# A nanobody against archaeal ribosomal protein S8

The target was the 30S ribosomal protein S8 from Archaea: MVQIDIISNMMSAIRNAEAVRKREVIIYPSSKFAIQILKLLKQEGYIEDFQVINDGRGNKLRILLNGSINDCKAIKPRFPVSRDSIHEYVRQYLPSREIGILIISTSKGIKTHKECIEENIGGVLVAYVY

The starting binder was a nanobody of 121 residues: EVQLVESGGGLVQPGGSLRLSCAASGSTSSIGIMAWYRQAPGKGRELVAGIFRDGSTYYADSVKGRFTISRDNAKNTLYLQMNSLRPEDTAVYYCAFLKFLGRGGEIEVYWGQGTLVTVSS

Folding the sequences together gives this model.
């Protein structure tokens, strides 16, 4: 039986690497969804950078860490959140209203909870980072 | 405690329709979201559609305009009307009722056994 959850594996690998203060982590396989999440994490300052590595065997993701992540986890099962309920999940998953992000998949792309609140849009709760 | 039984799956040609039902037994008064998930072979379970306590709905982009979620509270039954079916809709479909525990983001999920939908010519 093979059931691949690339996002859960990626978030766990990042958390474990940050916990032992590694400067990078390598993820295989890549996915478009994983790349979108990494773009968001870089934009928000939680990672330094990432690179797609084509080594002739398939694509890998090299994630450069900067020690900014205290915890991160994919939320399972993914479930929908309304525009009105996002604040409740900020309170439940994040240490404060001003620290950390919820990663939400929306019809307009991968967004933070702050972007979703500003745009008054809901989506699917994917992960948290702080 | 909630028990869920799905029905309505089967084999259908591309472009066809099916209506899935999920009959719930037990107490559902504390359920915040009722949803359909699906799992294709070799893939993870993905959210298809949900209905919130206030009646508002959510649909995955891949099914918008083709699928309709609804609920009959008197019969304690959740439905998924699936129109314009495509081969990529082939999966085991699971009904889920989600109870939010209000502490640390914990949820309790009641799952059905699943019903197979196969879309092929």
């Amino acid at each position: 039986m093979v059931q691949i959850d690339i996002i859960s594996n990626m978030m766990s690998a990042i958390r474990n690497a940050e916990a032992v203060r590694k400067r990078e982590v390598i993820i295989y396989p890549s996915s478009k969804f994983a790349i979108q999440i990494l773009k968001l994490l870089k934009q928000e300052g939680y990672i330094e950078d990432f690179q797609v590595i084509n080594d002739g065997r398939g694509n890998k993701l090299r994630i450069l860490l900067n020690g900014s992540i205290n915890d991160c986890k994919a939320i399972k099962p993914r479930f929908p959140v309304s525009r009105d309920s996002i604040h409740e999940y900020v309170r439940q998953y994040l240490p404060s209203r001003e620290i950390g992000i919820l990663i939400i998949s929306t019809s307009k792309g991968i967004k933070t909870h702050k972007e979703c609140i500003e745009e008054n849009i809901g989506g699917v709760l994917v992960a948290y980072v702080y | 405690e909630v028990q869920l039984v799905e029905s309505g799956g089967g084999l259908v040609q591309p472009g066809g329709s099916l209506r899935l039902s999920c009959a719930a037994s037990g107490s559902t008064s504390s359920i915040g979201i009722m949803a359909w998930y699906r799992q294709a072979p070799g893939k993870g379970r993905e959210l298809v559609a949900g209905i919130f306590r206030d009646g508002s709905t959510y649909y995955a982009d891949s099914v918008k305009g083709r699928f309709t979620i609804s609920r009959d509270n008197a019969k304690n039954t959740l439905y998924l009307q699936m129109n314009s079916l495509r081969p990529e809709d082939t999966a085991v479909y699971y009904c889920a009722f989600l109870k939010f525990l209000g502490r640390g983001g914990e949820i309790e999920v009641y799952w059905g056994q699943g019903t197979l939908v196969t879309v092929s010519s």

The site centred on a target loop running from Pro77 to Ser82, together with helical Tyr89 and the strand residue Val124. Its core offered mostly nonpolar surface, which the nanobody covered with its three binding loops (CDR1 to CDR3) and part of its framework. Numbering is sequential along each chain and follows no antibody scheme.

All structures and outcomes here were computed rather than measured, with each effect judged from a predicted interface. Every round changed only the binder, starting from the running best.

## Round 1: F52L, F100I and I107Q

Phe52 in CDR2 lay against the target's Pro80, Val81 and Ser82. In CDR3, Phe100 rested on target Tyr89 and Ile107 on target Phe79. With these changes introduced, predicted binding improved greatly, and all three were carried forward.

Leu52 and Gln107 kept their predecessors' partners, while Ile100 only grazed target Glu88. The binder's unchanged Asp54 gained a hydrogen bond to target Ser82. The smaller leucine may have let CDR2 settle closer, but no single change could be credited.

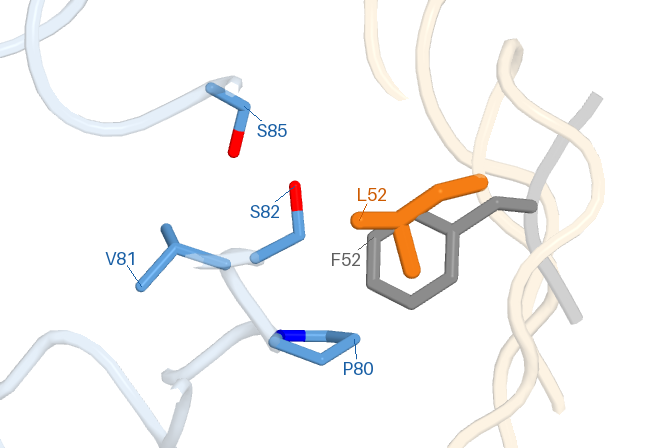
F52L beside target Pro80, Val81, Ser82 and Ser85, with the old side chain gray, the new one orange and target residues blue. These views use one predicted model apiece and draw its polar contacts as dashes; only those that persist from model to model count as bonds in the text.

## Round 2: S56L, Y58P and G105N

In CDR2, Ser56 brushed target Ser82, and Tyr58 lay against target Pro80 and Val124. Gly105 in CDR3 lightly touched target Tyr93. Relative to the running best, predicted binding deteriorated sharply.

The variant could not be placed reliably on the target. Proline removes the aromatic ring and a backbone hydrogen-bond donor, making Y58P a plausible cause, though it was not isolated.

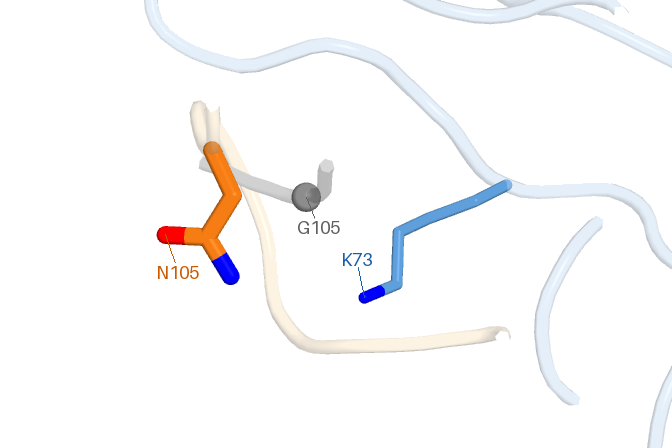
G105N shown with target Lys73.

## Round 3: Y58M

This time Tyr58, the cover for target Pro80 and Val124, was changed alone. According to the prediction, the methionine variant bound far worse than the running best.

No dependable arrangement of the complex emerged. Methionine is hydrophobic but flexible, and probably could not replace a flat ring, a shape that packs well against proline.

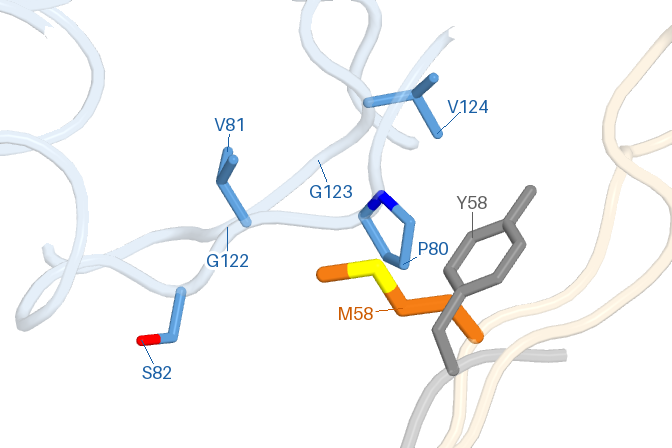
Y58M near target Pro80, Val81, Ser82 and Val124.

## Round 4: Y58H, I100F and Q107I

Histidine replaced Tyr58 over target Pro80 and Val124. Ile100, at the edge of target Glu88, and Gln107, against target Phe79, returned to their starting identities. Once these changes were made, predicted binding weakened greatly.

The binder's placement was uncertain. Histidine's smaller, more polar ring may have suited the nonpolar patch poorly, but the CDR3 reversions could also have contributed.

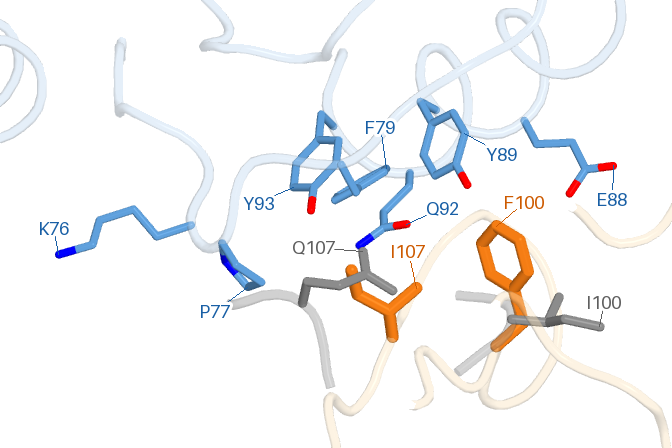
Q107I and I100F laid onto the earlier design's pose, near target Pro77, Phe79, Glu88, Tyr89 and Tyr93.

## Round 5: V109L

Val109 in CDR3 packed against target Pro77, as did the binder's framework residues Tyr37 and Trp111. For V109L, computed binding fell far below that of the running best.

The complex had no trustworthy geometry. Leucine is just one carbon larger, but it branches farther from the backbone, so the space around Pro77 may have required valine's compact shape.

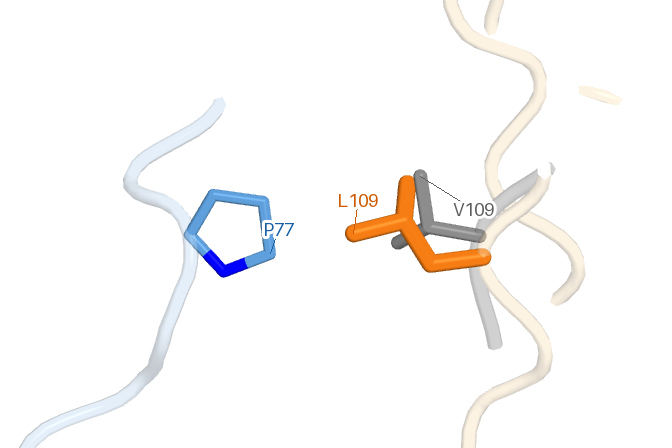
V109L beside target Pro77.

## Round 6: Y58R, G102N and G105D

Arginine replaced Tyr58 at target Pro80 and Val124. The CDR3 residues Gly102 and Gly105 had only glancing contact with target Gln92 and Tyr93, respectively. The variant was predicted to bind far worse than the running best.

Its position on the target was unresolved. A charge on the nonpolar patch may have been costly, and losing two glycines could have restricted the shape of CDR3.

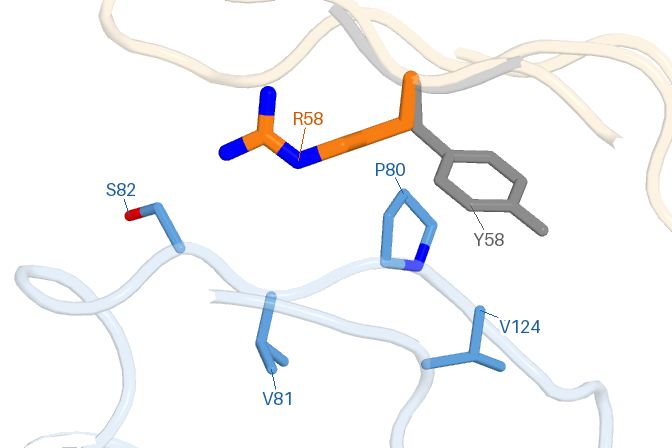
Y58R laid onto the earlier design's pose, with target Pro80, Val81, Ser82 and Val124.

## Round 7: Y58I

Isoleucine alone was tried in place of Tyr58, against target Pro80 and Val124. With this change, predicted binding became much weaker.

Again there was no credible docking arrangement. Together with methionine, this suggested that hydrophobicity was insufficient, and that tyrosine's shape, reach or hydroxyl mattered.

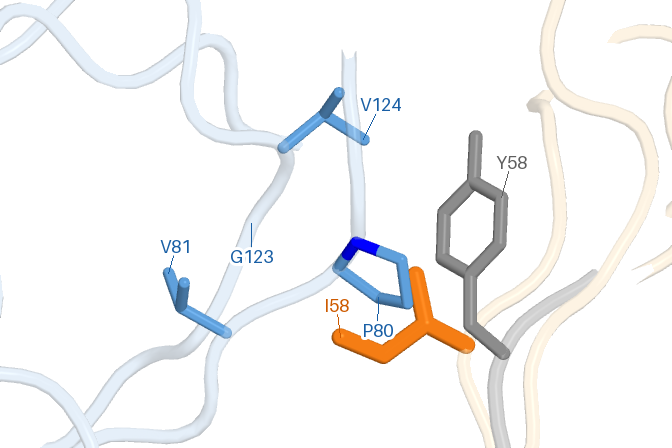
Y58I with target Pro80, Val81, Gly123 and Val124.

## Round 8: G105N

Gly105, which skimmed target Tyr93, was now changed by itself. Relative to the running best, predicted binding persisted essentially unchanged, and glycine was retained.

Asn105 settled against target Tyr128, a new contact without evident benefit. Its tolerance here pointed to the CDR2 changes as the likelier cause of the loss in round 2.

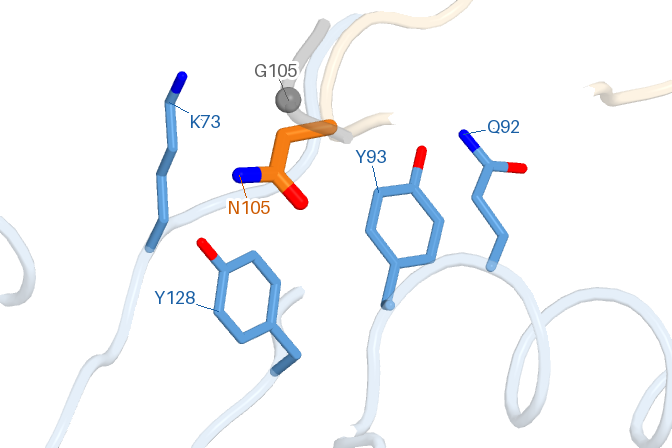
G105N among target Lys73, Gln92, Tyr93 and Tyr128.

## Round 9: D54E, Y58F and L101W

Asp54 hydrogen-bonded to target Ser82 while lying near the similarly charged target Asp84. Tyr58 covered target Pro80 and Val124, and Leu101 in CDR3 rested on target Gln92. According to the prediction, this variant bound far worse than the running best.

No reliable complex was obtained. The longer glutamate might have disrupted the hydrogen bond without relieving the repulsion, and tryptophan added considerable bulk. The value of the Tyr58 hydroxyl therefore remained unsettled.

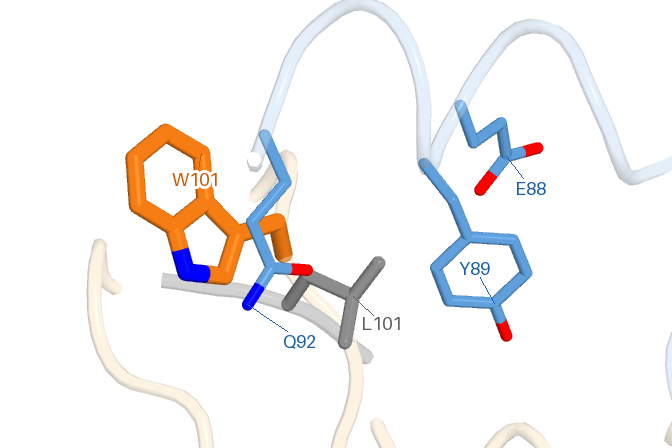
L101W laid onto the earlier design's pose, beside target Glu88, Tyr89 and Gln92.

## Round 10: L101A

Leu101, the neighbour of target Gln92, was shortened to alanine. After this change, predicted binding stayed about the same, and leucine was kept.

Ala101 lay against target Glu88 and Tyr89 instead. The loop apparently adjusted, suggesting that the leucine side chain contributed little that could not be replaced.

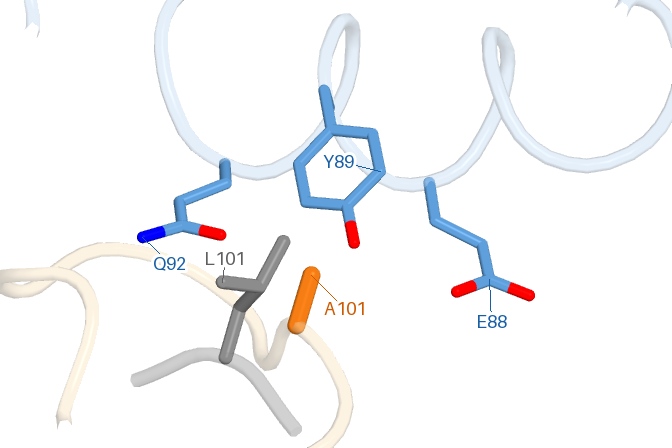
L101A with target Glu88, Tyr89 and Gln92.

## Round 11: G32N

Gly32 in CDR1 had no persistent contact with the target. For G32N, predicted binding plainly improved on the running best, and the change was carried forward.

Asn32 made no lasting contact either, so its own contacts did not explain the gain. It may have steadied the backbone beside the binder's Ile33. In the new model, Ile100 lay against target Phe79 and Tyr89, and Gln107 hydrogen-bonded to target Tyr93.

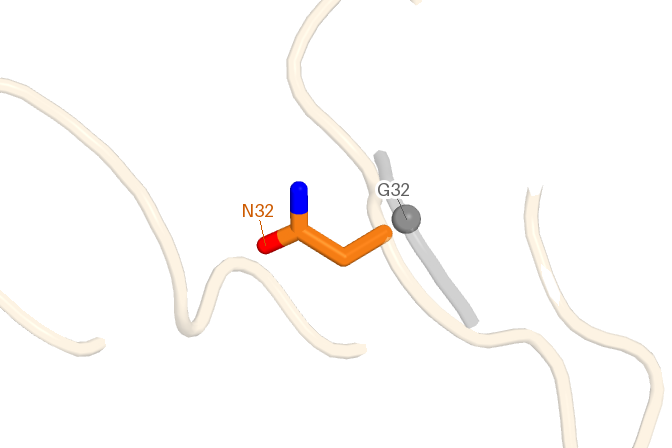
G32N, with no target residue close enough to be drawn.

## Round 12: L52F, I100F and Q107I

The changes of round 1 were reversed while Asn32 stayed. Leu52 had covered target Pro80, Val81 and Ser82, Ile100 had met target Phe79 and Tyr89, and Gln107 had bonded to target Tyr93. The variant was predicted to bind far worse than the running best.

Both phenylalanines kept the same packing partners, and Ile107 moved against target Phe79. However, the hydrogen bonds from Gln107 to target Tyr93 and from Asp54 to target Ser82 disappeared. These losses offered a plausible explanation and supported the round 1 changes as a set.

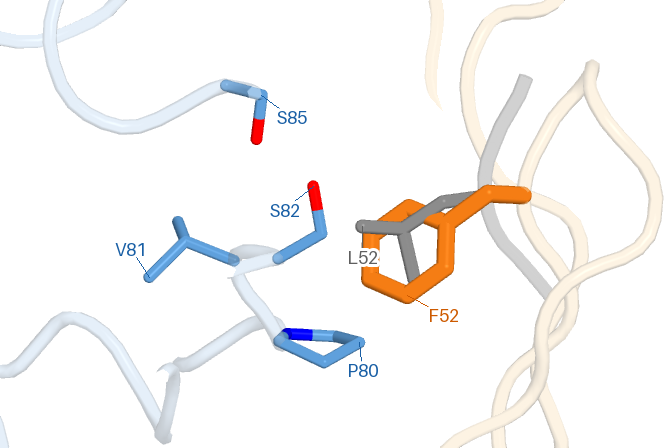
L52F beside target Pro80, Val81, Ser82 and Ser85.

## Round 13: I33K, Y58L and L101W

Ile33 in CDR1 sat on target Phe79 and Pro80, and Tyr58 on target Pro80 and Val124. Leu101 now only brushed target Gln92. With these changes introduced, predicted binding weakened severely.

The variant found no convincing position. Lysine brought a charge to the nonpolar core, while leucine lacked tyrosine's ring. Either, or the bulky tryptophan, could have been responsible.

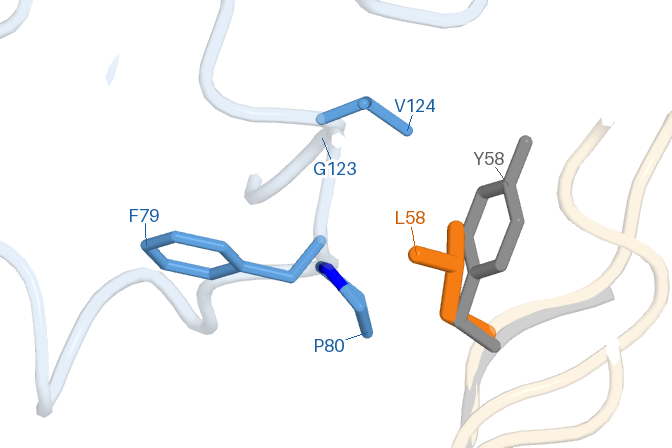
Y58L laid onto the earlier design's pose, with target Phe79, Pro80, Gly123 and Val124.

## Round 14: I33Q, Y58F and V109N

All three positions bore on the target's central loop: Ile33 at Phe79 and Pro80, Tyr58 at Pro80 and nearby Val124, and Val109 at Pro77. Against the running best, computed binding dropped steeply.

The mode of binding was left uncertain. Amides at positions 33 and 109 probably matched these nonpolar surfaces poorly, so Y58F again could not be judged separately.

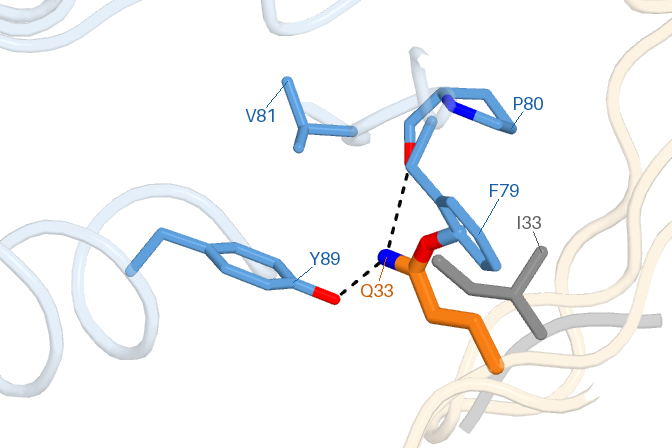
I33Q near target Phe79, Pro80, Val81 and Tyr89.

## Round 15: R53Q, S56I and I100M

Arg53 in CDR2 formed a salt bridge with target Glu88. Ser56 grazed target Ser82, and Ile100 packed against target Phe79 and Tyr89. According to the prediction, the variant bound worse than the running best.

Gln53 had no stable target contact, while Ile56 pressed on target Ser82. Met100 left target Phe79 and lay along Glu88, Tyr89 and Gln92. The new packing apparently failed to compensate for the lost salt bridge and Phe79 contact.

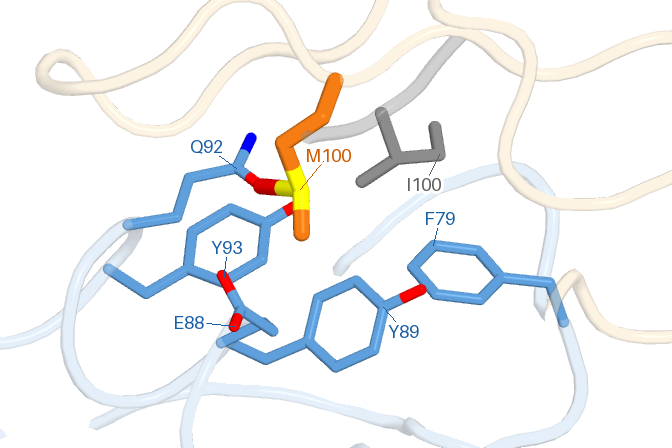
I100M among target Phe79, Glu88, Tyr89, Gln92 and Tyr93.

## Round 16: I33M, L52D and L101Y

Ile33 lay on target Phe79 and Pro80, Leu52 spanned target Pro80 to Ser82, and Leu101 skimmed target Gln92. When all three were replaced, predicted binding weakened greatly.

Met33 retained only target Pro80, and Asp52 scarcely reached target Ser82. Asp54 lost its hydrogen bond to Ser82 and no longer lay near target Asp84. Tyr101 gained a hydrogen bond to target Gln92 involving the backbone, but this was probably outweighed as CDR2 lost its hold on the central loop.

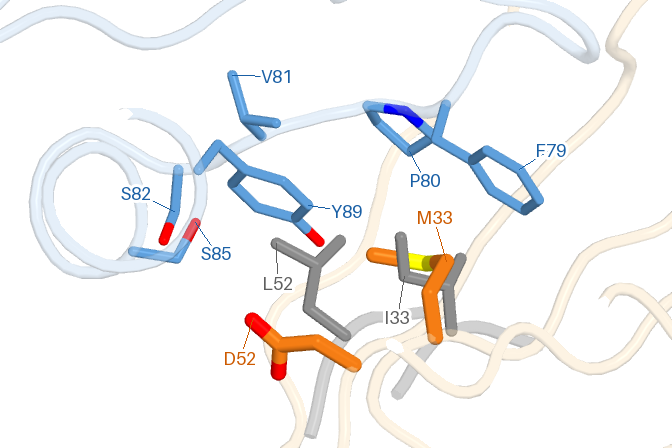
L52D and I33M with target Phe79, Pro80, Val81 and Ser82.

## What the target wants from a binder

The best design overall came from round 11 and carried G32N, F52L, F100I and I107Q. It was predicted to bind far better than the start, with a confidently modelled interface.

Its sequence was: EVQLVESGGGLVQPGGSLRLSCAASGSTSSINIMAWYRQAPGKGRELVAGILRDGSTYYADSVKGRFTISRDNAKNTLYLQMNSLRPEDTAVYYCAFLKILGRGGEQEVYWGQGTLVTVSS

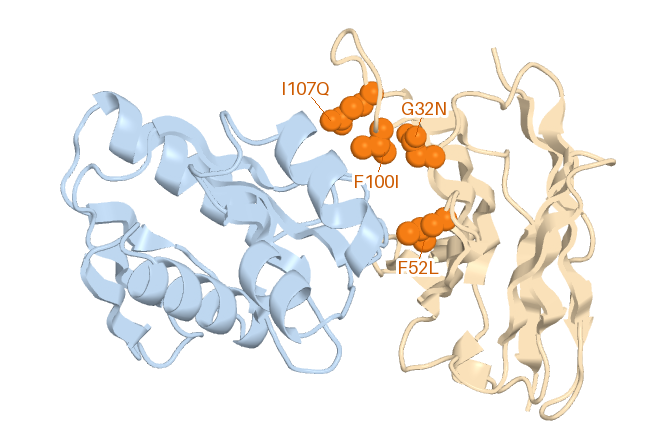
The whole final complex, with the target pale blue, the binder pale orange and side chains that differ from the start as orange spheres.

The predictions favored close, nonpolar coverage of target Pro77, Phe79, Pro80 and Val124. The clearest needs were tyrosine at binder position 58 and compact valine at 109, where even hydrophobic replacements fared badly on their own. Ile33, Leu52 and Ile100 supplied aliphatic packing, although they were only varied in combinations. Tyr37, Leu47, Leu98 and Trp111 completed the surface and were never varied, with Tyr37 also hydrogen-bonding to the backbone of target Arg78.

Around this core, the favored design paired binder Arg53 with target Glu88, Asp54 with Ser82, and Gln107 with Tyr93. Asparagine was preferred to glycine at 32, apparently for an indirect reason, while Ala101 and Asn105 were each tolerated without gain.

The predictions argued against replacing Tyr58, enlarging Val109 or restoring the starting trio at 52, 100 and 107. Less conclusively, they disfavored giving up the Arg53 salt bridge or placing charged or polar side chains at 33, 52 and 109.